# Substitutions in a minibinder against RimM

The target was ribosome maturation factor RimM from Leptotrichiaceae.

Target sequence: MSDVYYVGHITTTHKLMGAVKISTSFPILEDIVGKRVIASKNDNIKILFVKKVEGFNGKRAIISFNEINGIDDAKEIIDADISIRKDLVPEYEEEKSIIGYKVLNFNKSIGQVVDVMENKAQDILVVKGEKEILIPFIDVFVKEIDDEREEIQVELIEGML

Starting binder sequence: MRKLPKSEKAKEAVKELLEALEKGEDKVVFEDEDYKVTFDPKTFELTIEYPNGDKLIMQWYKEDGKVKAKVEEELN

Structure prediction before any mutation:
Amino acid sequence: MSDVYYVGHITTTHKLMGAVKISTSFPILEDIVGKRVIASKNDNIKILFVKKVEGFNGKRAIISFNEINGIDDAKEIIDADISIRKDLVPEYEEEKSIIGYKVLNFNKSIGQVVDVMENKAQDILVVKGEKEILIPFIDVFVKEIDDEREEIQVELIEGML
Amino acid sequence: MRKLPKSEKAKEAVKELLEALEKGEDKVVFEDEDYKVTFDPKTFELTIEYPNGDKLIMQWYKEDGKVKAKVEEELN
């Protein structure tokens, strides 16, 4: 449960050979090919191996499993929720809010993130310490985000402080 | 929140900008395939320009002894 990521929800069958349609926003959906997933429906759990992922558009995809080879078997997993163990996708990390992270400018604390201005062209970090500091969220200025320490390393130009 | 792109050229970008400022250059520029950053040390204006023509423009100024920033976007 806590060791899994939610992948998506099986909505209907696709064609006659066992493929299904999945509603999903899992960003690395194609990386699950060849891996085990957990299909959960009505307190029943199946372990399925992902054979193929097709047509992922960020909201939907077609998925097939080694164990599901006909439409009757596919119907049994309609409405199942799909999850994957975190250790099977070790380079994936869910995005977490950076509000409250400590901000270090050349290793010196300048405050913490209190807001992110979500602009169309470029997001801006709002950092509050002794004063308010606005930092464009680009790798010219933002050098490292450490989610374990909840710290952000930046390198700023004089005048931005 | 947008993903932070990682660029090899960006690793030393602020060091290079600071060195250019020390030499007295009128404007300093960082550019790679993802965006172009221009900083004017006389006006304290920073412009970030993307390949699609979108721009973020920031300008730092002092008001009542505090540094503040004006933020503006030009969208294409």

All structures, and all verdicts on whether binding rose, fell or held, were computed rather than measured.

## 1. Lys6 to Arg

Lys6, in the binder's N-terminal loop, only grazed target Asp139. The Arg mutant's affinity was estimated to be close to that of the starting design, which remained the reference. Arg6 grazed the same residue, so exchanging one positive side chain for another apparently offered little.

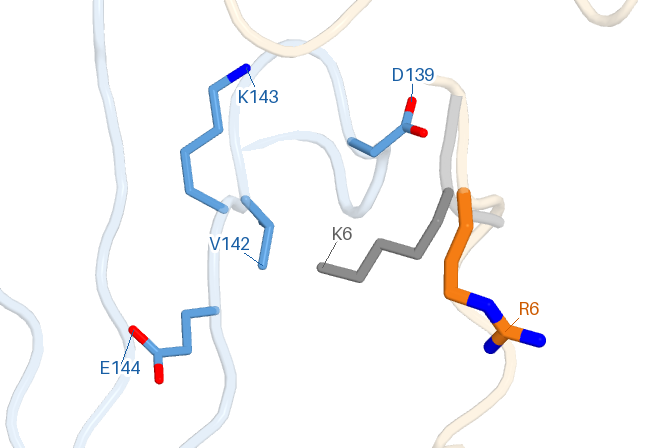
Binder Lys6 to Arg near target Asp139 and Lys143, with the old side chain gray, the new one orange and target residues blue. Throughout, dashed lines are the polar contacts of just the one model drawn; the text follows the consensus of the predictions, so the two can differ.

## 2. Leu56 to Phe

Leu56, on binder strand 4, rested against target Gln122 and Ile124. Phe here was predicted to make the binder bind far better, and this mutant became the reference.

The ring kept both partners and also reached target Pro136, probably filling a largely nonpolar patch more completely. Elsewhere, binder Phe44 met target Ile157 and binder Asp54 formed a salt bridge with target Arg60, while binder Ile48 shifted from target Pro136 to Gln122.

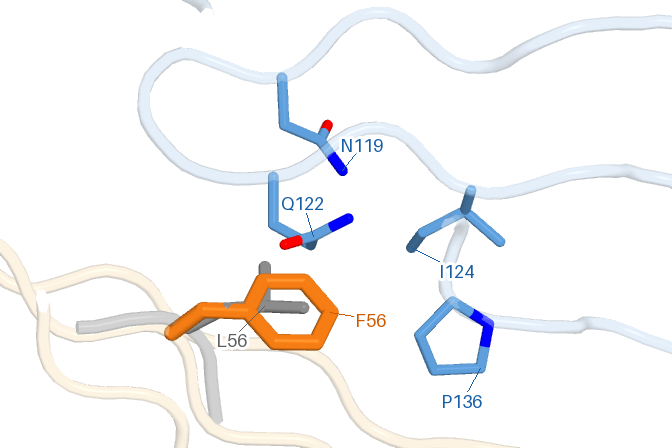
Binder Leu56 to Phe beside target Gln122, Ile124 and Pro136, with the old binder laid onto the new pose.

## 3. Lys3 to Leu and Phe56 to Thr

Binder Lys3, in the N-terminal loop, touched target Pro27, while binder Phe56 covered target Gln122, Ile124 and Pro136. Modelled binding by the double mutant trailed that of the reference, and it was dropped.

Leu3 found no lasting partner, and Thr56 only brushed target Ala121 and Gln122. A small, polar side chain probably could not replace the ring's packing, although neither substitution was tested alone.

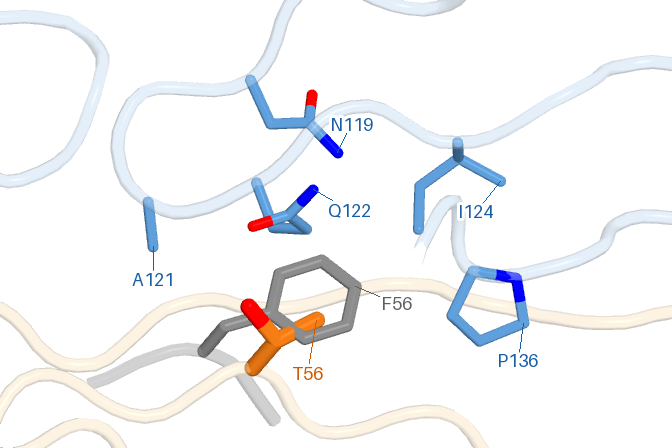
Binder Phe56 to Thr near target Ala121, Gln122, Ile124 and Pro136.

## 4. Leu75 to Phe

Leu75, in the binder's C-terminal loop, lay against target Arg60 and Lys120. The Phe mutant was expected to associate about as readily as the reference and was not kept. Phe75 touched only Lys120, and binder Asp54 lost its salt bridge, suggesting that this bridge was not essential.

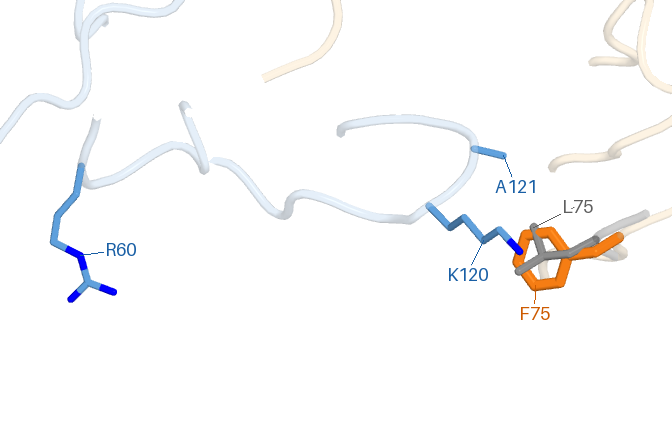
Binder Leu75 to Phe near target Arg60, Lys120 and Ala121.

## 5. Lys3 to Ala and Met58 to Tyr

Binder Lys3 contacted target Pro27, and Met58, on binder strand 4, sat against target Ile124, Leu134 and Pro136. The model estimated that the pair greatly diminished binding, so the reference stood.

The mutant could not be placed reliably on the target, leaving its contacts unknown. A rigid, hydroxyl-bearing ring may have fitted this hydrophobic patch less well than flexible Met, but Ala3 could also have contributed.

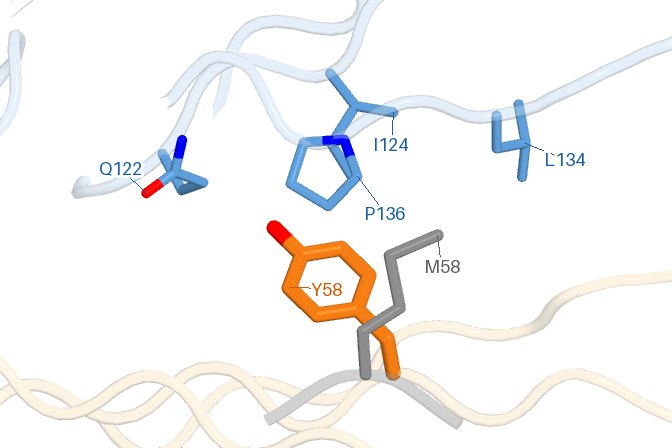
Binder Met58 to Tyr with target Ile124, Leu134 and Pro136.

## 6. Tyr50 to Phe and Asp54 to Pro

Tyr50, on binder strand 3, touched target Asn57 and hydrogen-bonded to target Gln122. Asp54, on binder strand 4, made polar contacts with target Asn57 and Arg60. With both replaced, predicted binding was flat, and the reference stayed.

Phe50 leaned on target Ile138, Pro54 skimmed target Ala121, and the binder's first two residues gained hydrogen bonds. The lost polar contacts were either worth little or offset by the new ones.

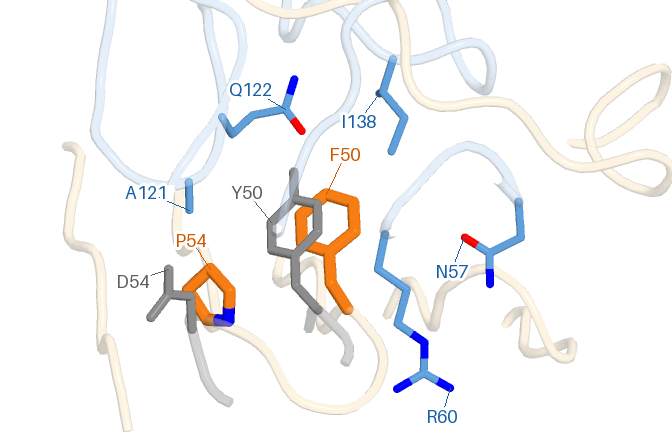
Binder Tyr50 to Phe and Asp54 to Pro among target Asn57, Arg60, Ala121, Gln122 and Ile138.

## 7. Leu75 to Val

Binder Leu75, which touched target Arg60 and Lys120, was shortened to Val. The estimated affinity was close to that of the reference, which was retained. Val75 kept both partners. With Leu, Phe and Val faring alike, side-chain size seemed unimportant here.

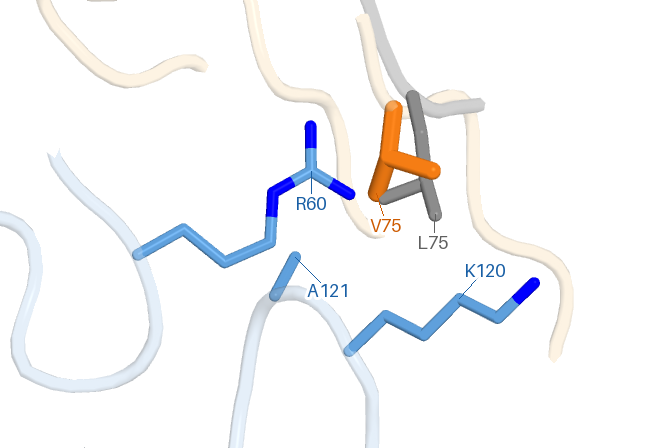
Binder Leu75 to Val beside target Arg60 and Lys120.

## 8. Arg2 to Lys and Lys3 to Arg

In the binder's N-terminal loop, Arg2 touched target Asp123 and the like-charged Lys59, while Lys3 touched target Pro27. The swapped binder was predicted to bind much the same and was not carried forward.

Lys2 grazed target Glu95 and Phe137, and Arg3 formed salt bridges with target Glu95 and Asp147. Such pairs may gain little on a mobile terminus, where they cost both hydration and freedom of movement.

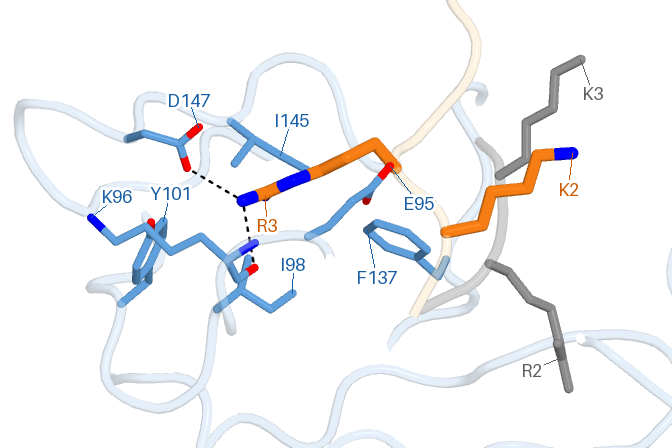
Binder Arg2 to Lys and Lys3 to Arg near target Glu95, Phe137 and Asp147.

## 9. Arg2 to Asp and Glu73 to Arg

Binder Arg2 lay against target Lys59 and Asp123. Glu73, on binder strand 5, nestled against target Asn119, Lys120 and Ala121 and hydrogen-bonded to the target backbone from Lys120 to Gln122. Computed binding after both charge reversals fell far behind that of the reference, and they were discarded.

Asp2 had no stable contact, and Arg73 retained only target Asn119. A carboxylate can accept hydrogen bonds from backbone amides whereas the Arg side chain cannot, which offered a plausible explanation, though Asp2 may have shared the blame.

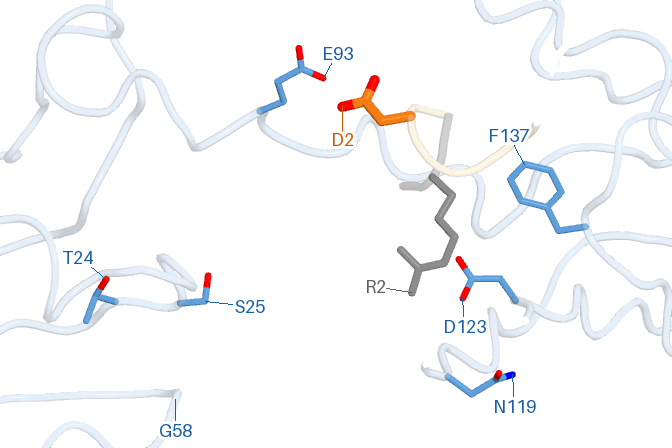
Binder Arg2 to Asp with target Glu93, Asn119, Asp123 and Phe137.

## 10. Leu46 to Glu and Asn52 to Gln

Leu46, on binder strand 3, pressed against target Phe141, and the binder's loop residue Asn52 hydrogen-bonded to the backbone of target Gly55. The mutant was expected to associate far less readily than the reference and was set aside.

No dependable bound structure emerged. Burying a charge against an aromatic ring seemed a likelier cause than lengthening a loop amide, but the two effects were not separated.

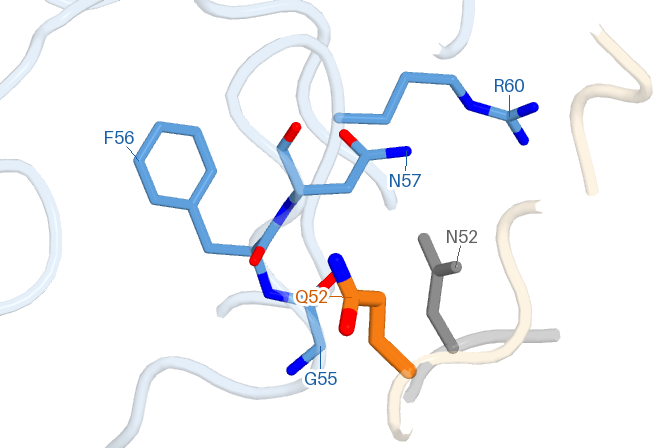
Binder Asn52 to Gln near target Gly55 and Asn57, with the mutant laid onto the earlier design's pose.

## 11. Lys3 to Met and Pro5 to Ala

Binder loop residues Lys3 and Pro5 touched target Pro27 and grazed target Asp139, respectively. The model estimated that replacing them left binding essentially unchanged, and neither substitution was kept.

Met3 met target Glu144, Ala5 still grazed target Asp139, and binder Met1 left target Ile98 and Phe137. The loop appeared able to trade one set of contacts for another.

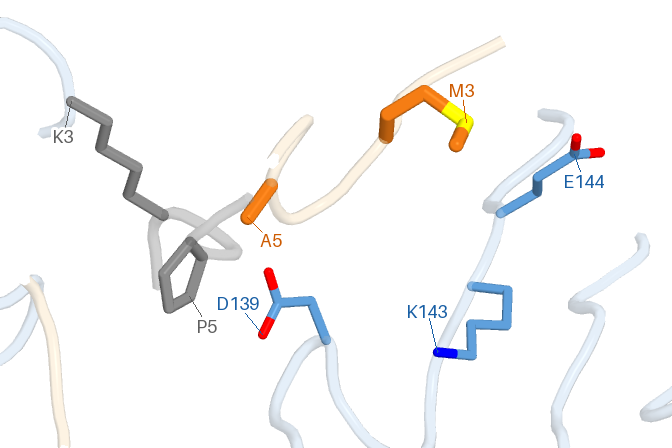
Binder Lys3 to Met and Pro5 to Ala near target Asp139 and Glu144, with the old binder laid onto the new pose.

## 12. Pro5 to Lys and Glu72 to Lys

Binder Pro5 lightly contacted target Asp139, while Glu72, on binder strand 5, had no regular target partner. With Lys at both positions, predicted binding went up, and this mutant became the reference.

Lys5 still only grazed Asp139, and Lys72 made no persistent contact. Binder Lys6 moved its hydrogen bonding from target Asp139 to Lys143, and binder Phe39 reached target Met160. Added positive charge may have suited the acidic target, but direct contacts did not explain the gain, and neither substitution could be credited alone.

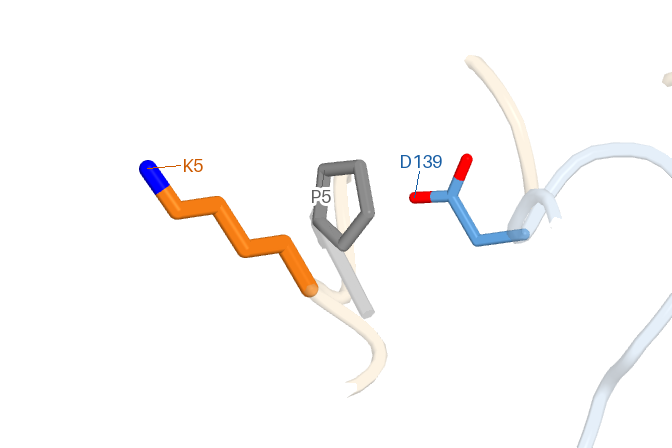
Binder Pro5 to Lys beside target Asp139.

## 13. Leu17 to Met

Leu17, on the binder's helix, just reached target Ile157. Met here was predicted to make no real difference to binding and was not adopted. It settled against target Phe141 while binder Phe39 lost target Met160, perhaps an even exchange of hydrophobic contacts.

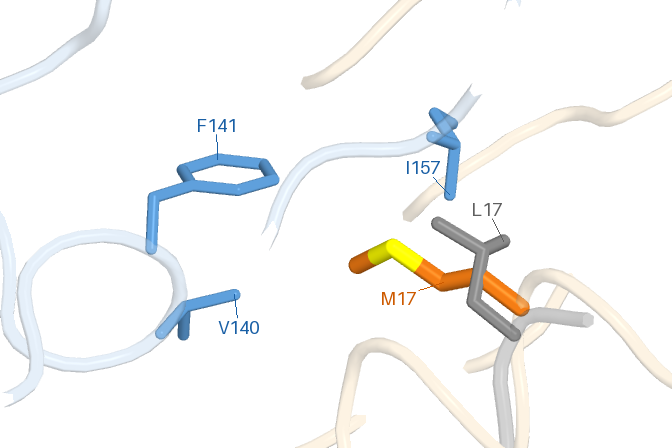
Binder Leu17 to Met near target Phe141 and Ile157, with the old binder laid onto the new pose.

## 14. Glu19 to Lys

Glu19, also on the binder's helix, made no sustained contact with the target. Modelled binding by the Lys mutant resembled that of the reference, which stayed. Lys19 had no partner either, suggesting that positive charge did not help at just any position.

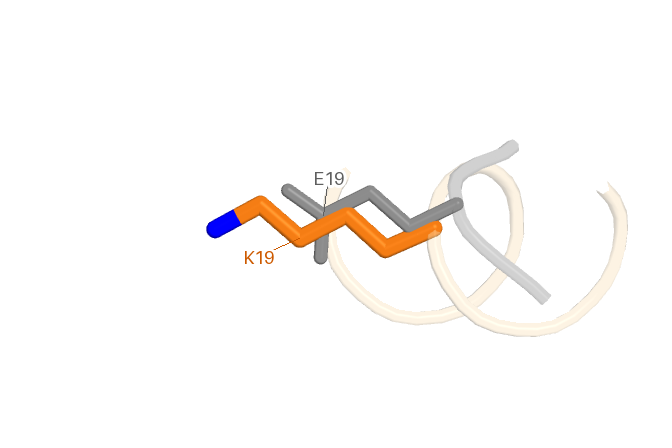
Binder Glu19 to Lys, with the old binder laid onto the new pose and no target residue close enough to draw.

## 15. Met1 to Tyr and Arg2 to Tyr

Binder Met1 lay against target Ile98, Val116 and Phe137, with a backbone hydrogen bond to target Glu95. In this reference, binder Arg2 only brushed target Glu95 and Phe137. The mutant's affinity was estimated to be lower, and it was dropped.

Tyr1 merely skimmed target Phe137, as Tyr2 did target Glu95 and Asp123. Losing Met's hydrophobic fit may have mattered, although mutant 11 had shed some of that packing harmlessly, and Tyr2 could also have been responsible.

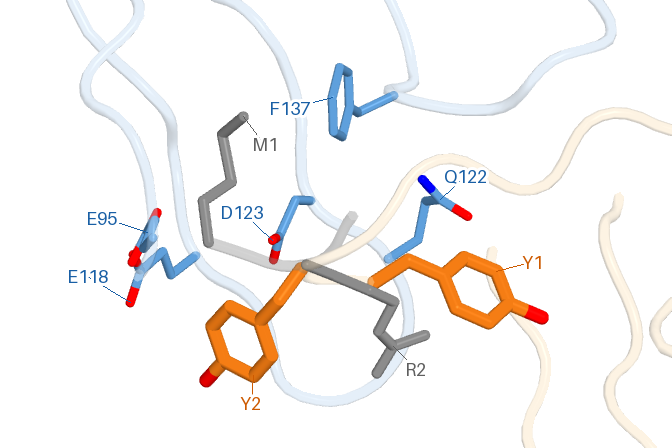
Binder Met1 to Tyr and Arg2 to Tyr near target Glu95, Asp123 and Phe137, with the old binder laid onto the new pose.

## 16. Leu4 to Ile and Trp60 to Met

Binder loop residue Leu4 sat among target Phe137, Ile138 and Val142, and Trp60, on binder strand 4, touched target Met160. The pair was predicted to make binding far worse and was rejected.

Ile4 contacted target Phe137, Asp139 and Val142, and Met60 contacted target Gly159 and Met160. Binder Met1, Lys6 and Phe39 lost contacts. Altered branching or the missing indole may have loosened the fit, but the contacts did not clearly explain so large a drop.

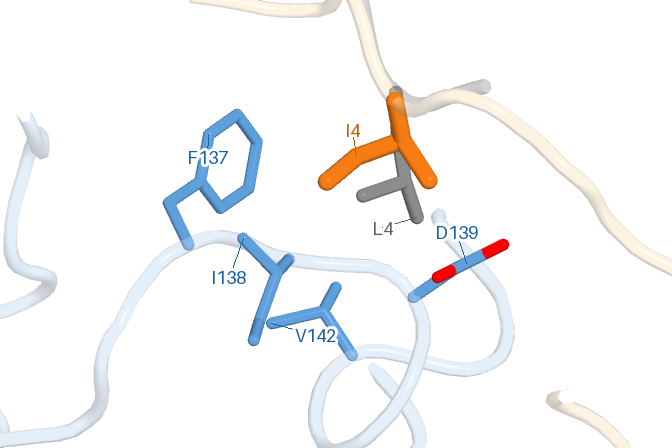
Binder Leu4 to Ile among target Phe137, Ile138, Asp139 and Val142.

## 17. Phe56 to Val and Val67 to Ile

Binder Phe56 covered target Gln122, Ile124 and Pro136, while Val67, on binder strand 5, touched target Met160 and Leu161. Computed binding by the mutant lagged far behind that of the reference, and it was not kept.

Val56 retained only target Gln122, and Ile67 only target Leu161. As with Thr56, a short, beta-branched residue probably left the patch underfilled, though both came with a second substitution.

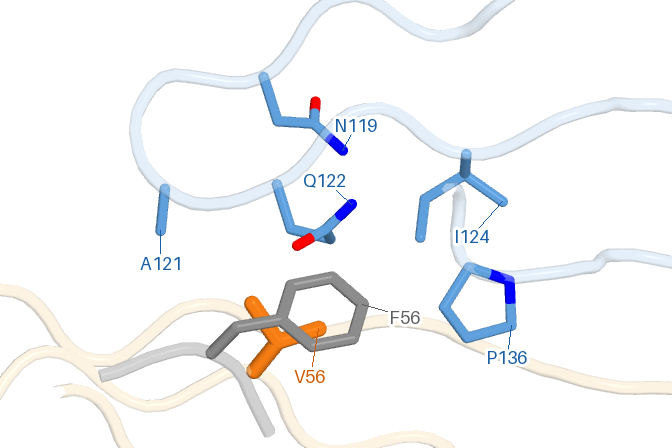
Binder Phe56 to Val near target Gln122, Ile124 and Pro136.

## The best design and what the predictions favored

Mutant 12 was the best overall, with predicted binding far better than the start. It carried Leu56 to Phe, Pro5 to Lys and Glu72 to Lys.

Final binder sequence: MRKLKKSEKAKEAVKELLEALEKGEDKVVFEDEDYKVTFDPKTFELTIEYPNGDKFIMQWYKEDGKVKAKVKEELN

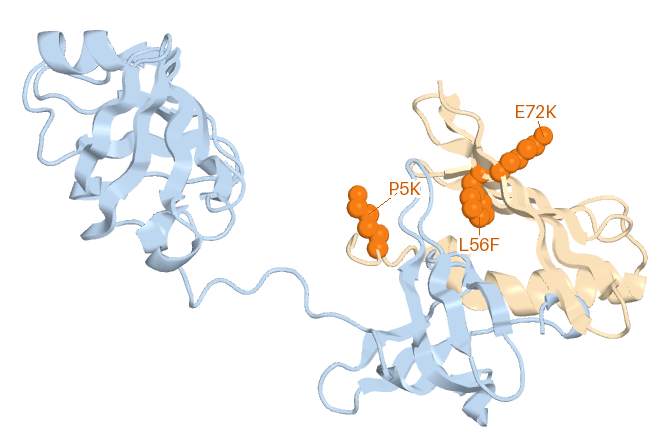
The final complex, with the target pale blue, the binder pale orange and side chains that differ from the start as orange spheres.

The predictions favored a hydrophobic binder face: aromatic Phe56 over target Ile124 and Pro136, flexible Met58 against target Leu134, aliphatic Leu46 on target Phe141, bulky Trp60 at target Met160, and Met1 and Leu4 around target Phe137. They also favored a hydrogen-bond acceptor, binder Glu73, facing the target backbone from Lys120 to Gln122. Only the benefit of Phe56 was isolated; the other preferences, including Lys5 with Lys72, were inferred from double mutants.

Binder positions 6, 17, 19 and 75 tolerated the substitutions tried, and extra salt bridges from the N-terminal loop brought no predicted gain. The choices to avoid, each seen alongside another substitution, were small side chains at binder position 56, Tyr at 58 or at 1 and 2, Glu at 46, Arg at 73, and Ile4 combined with Met60.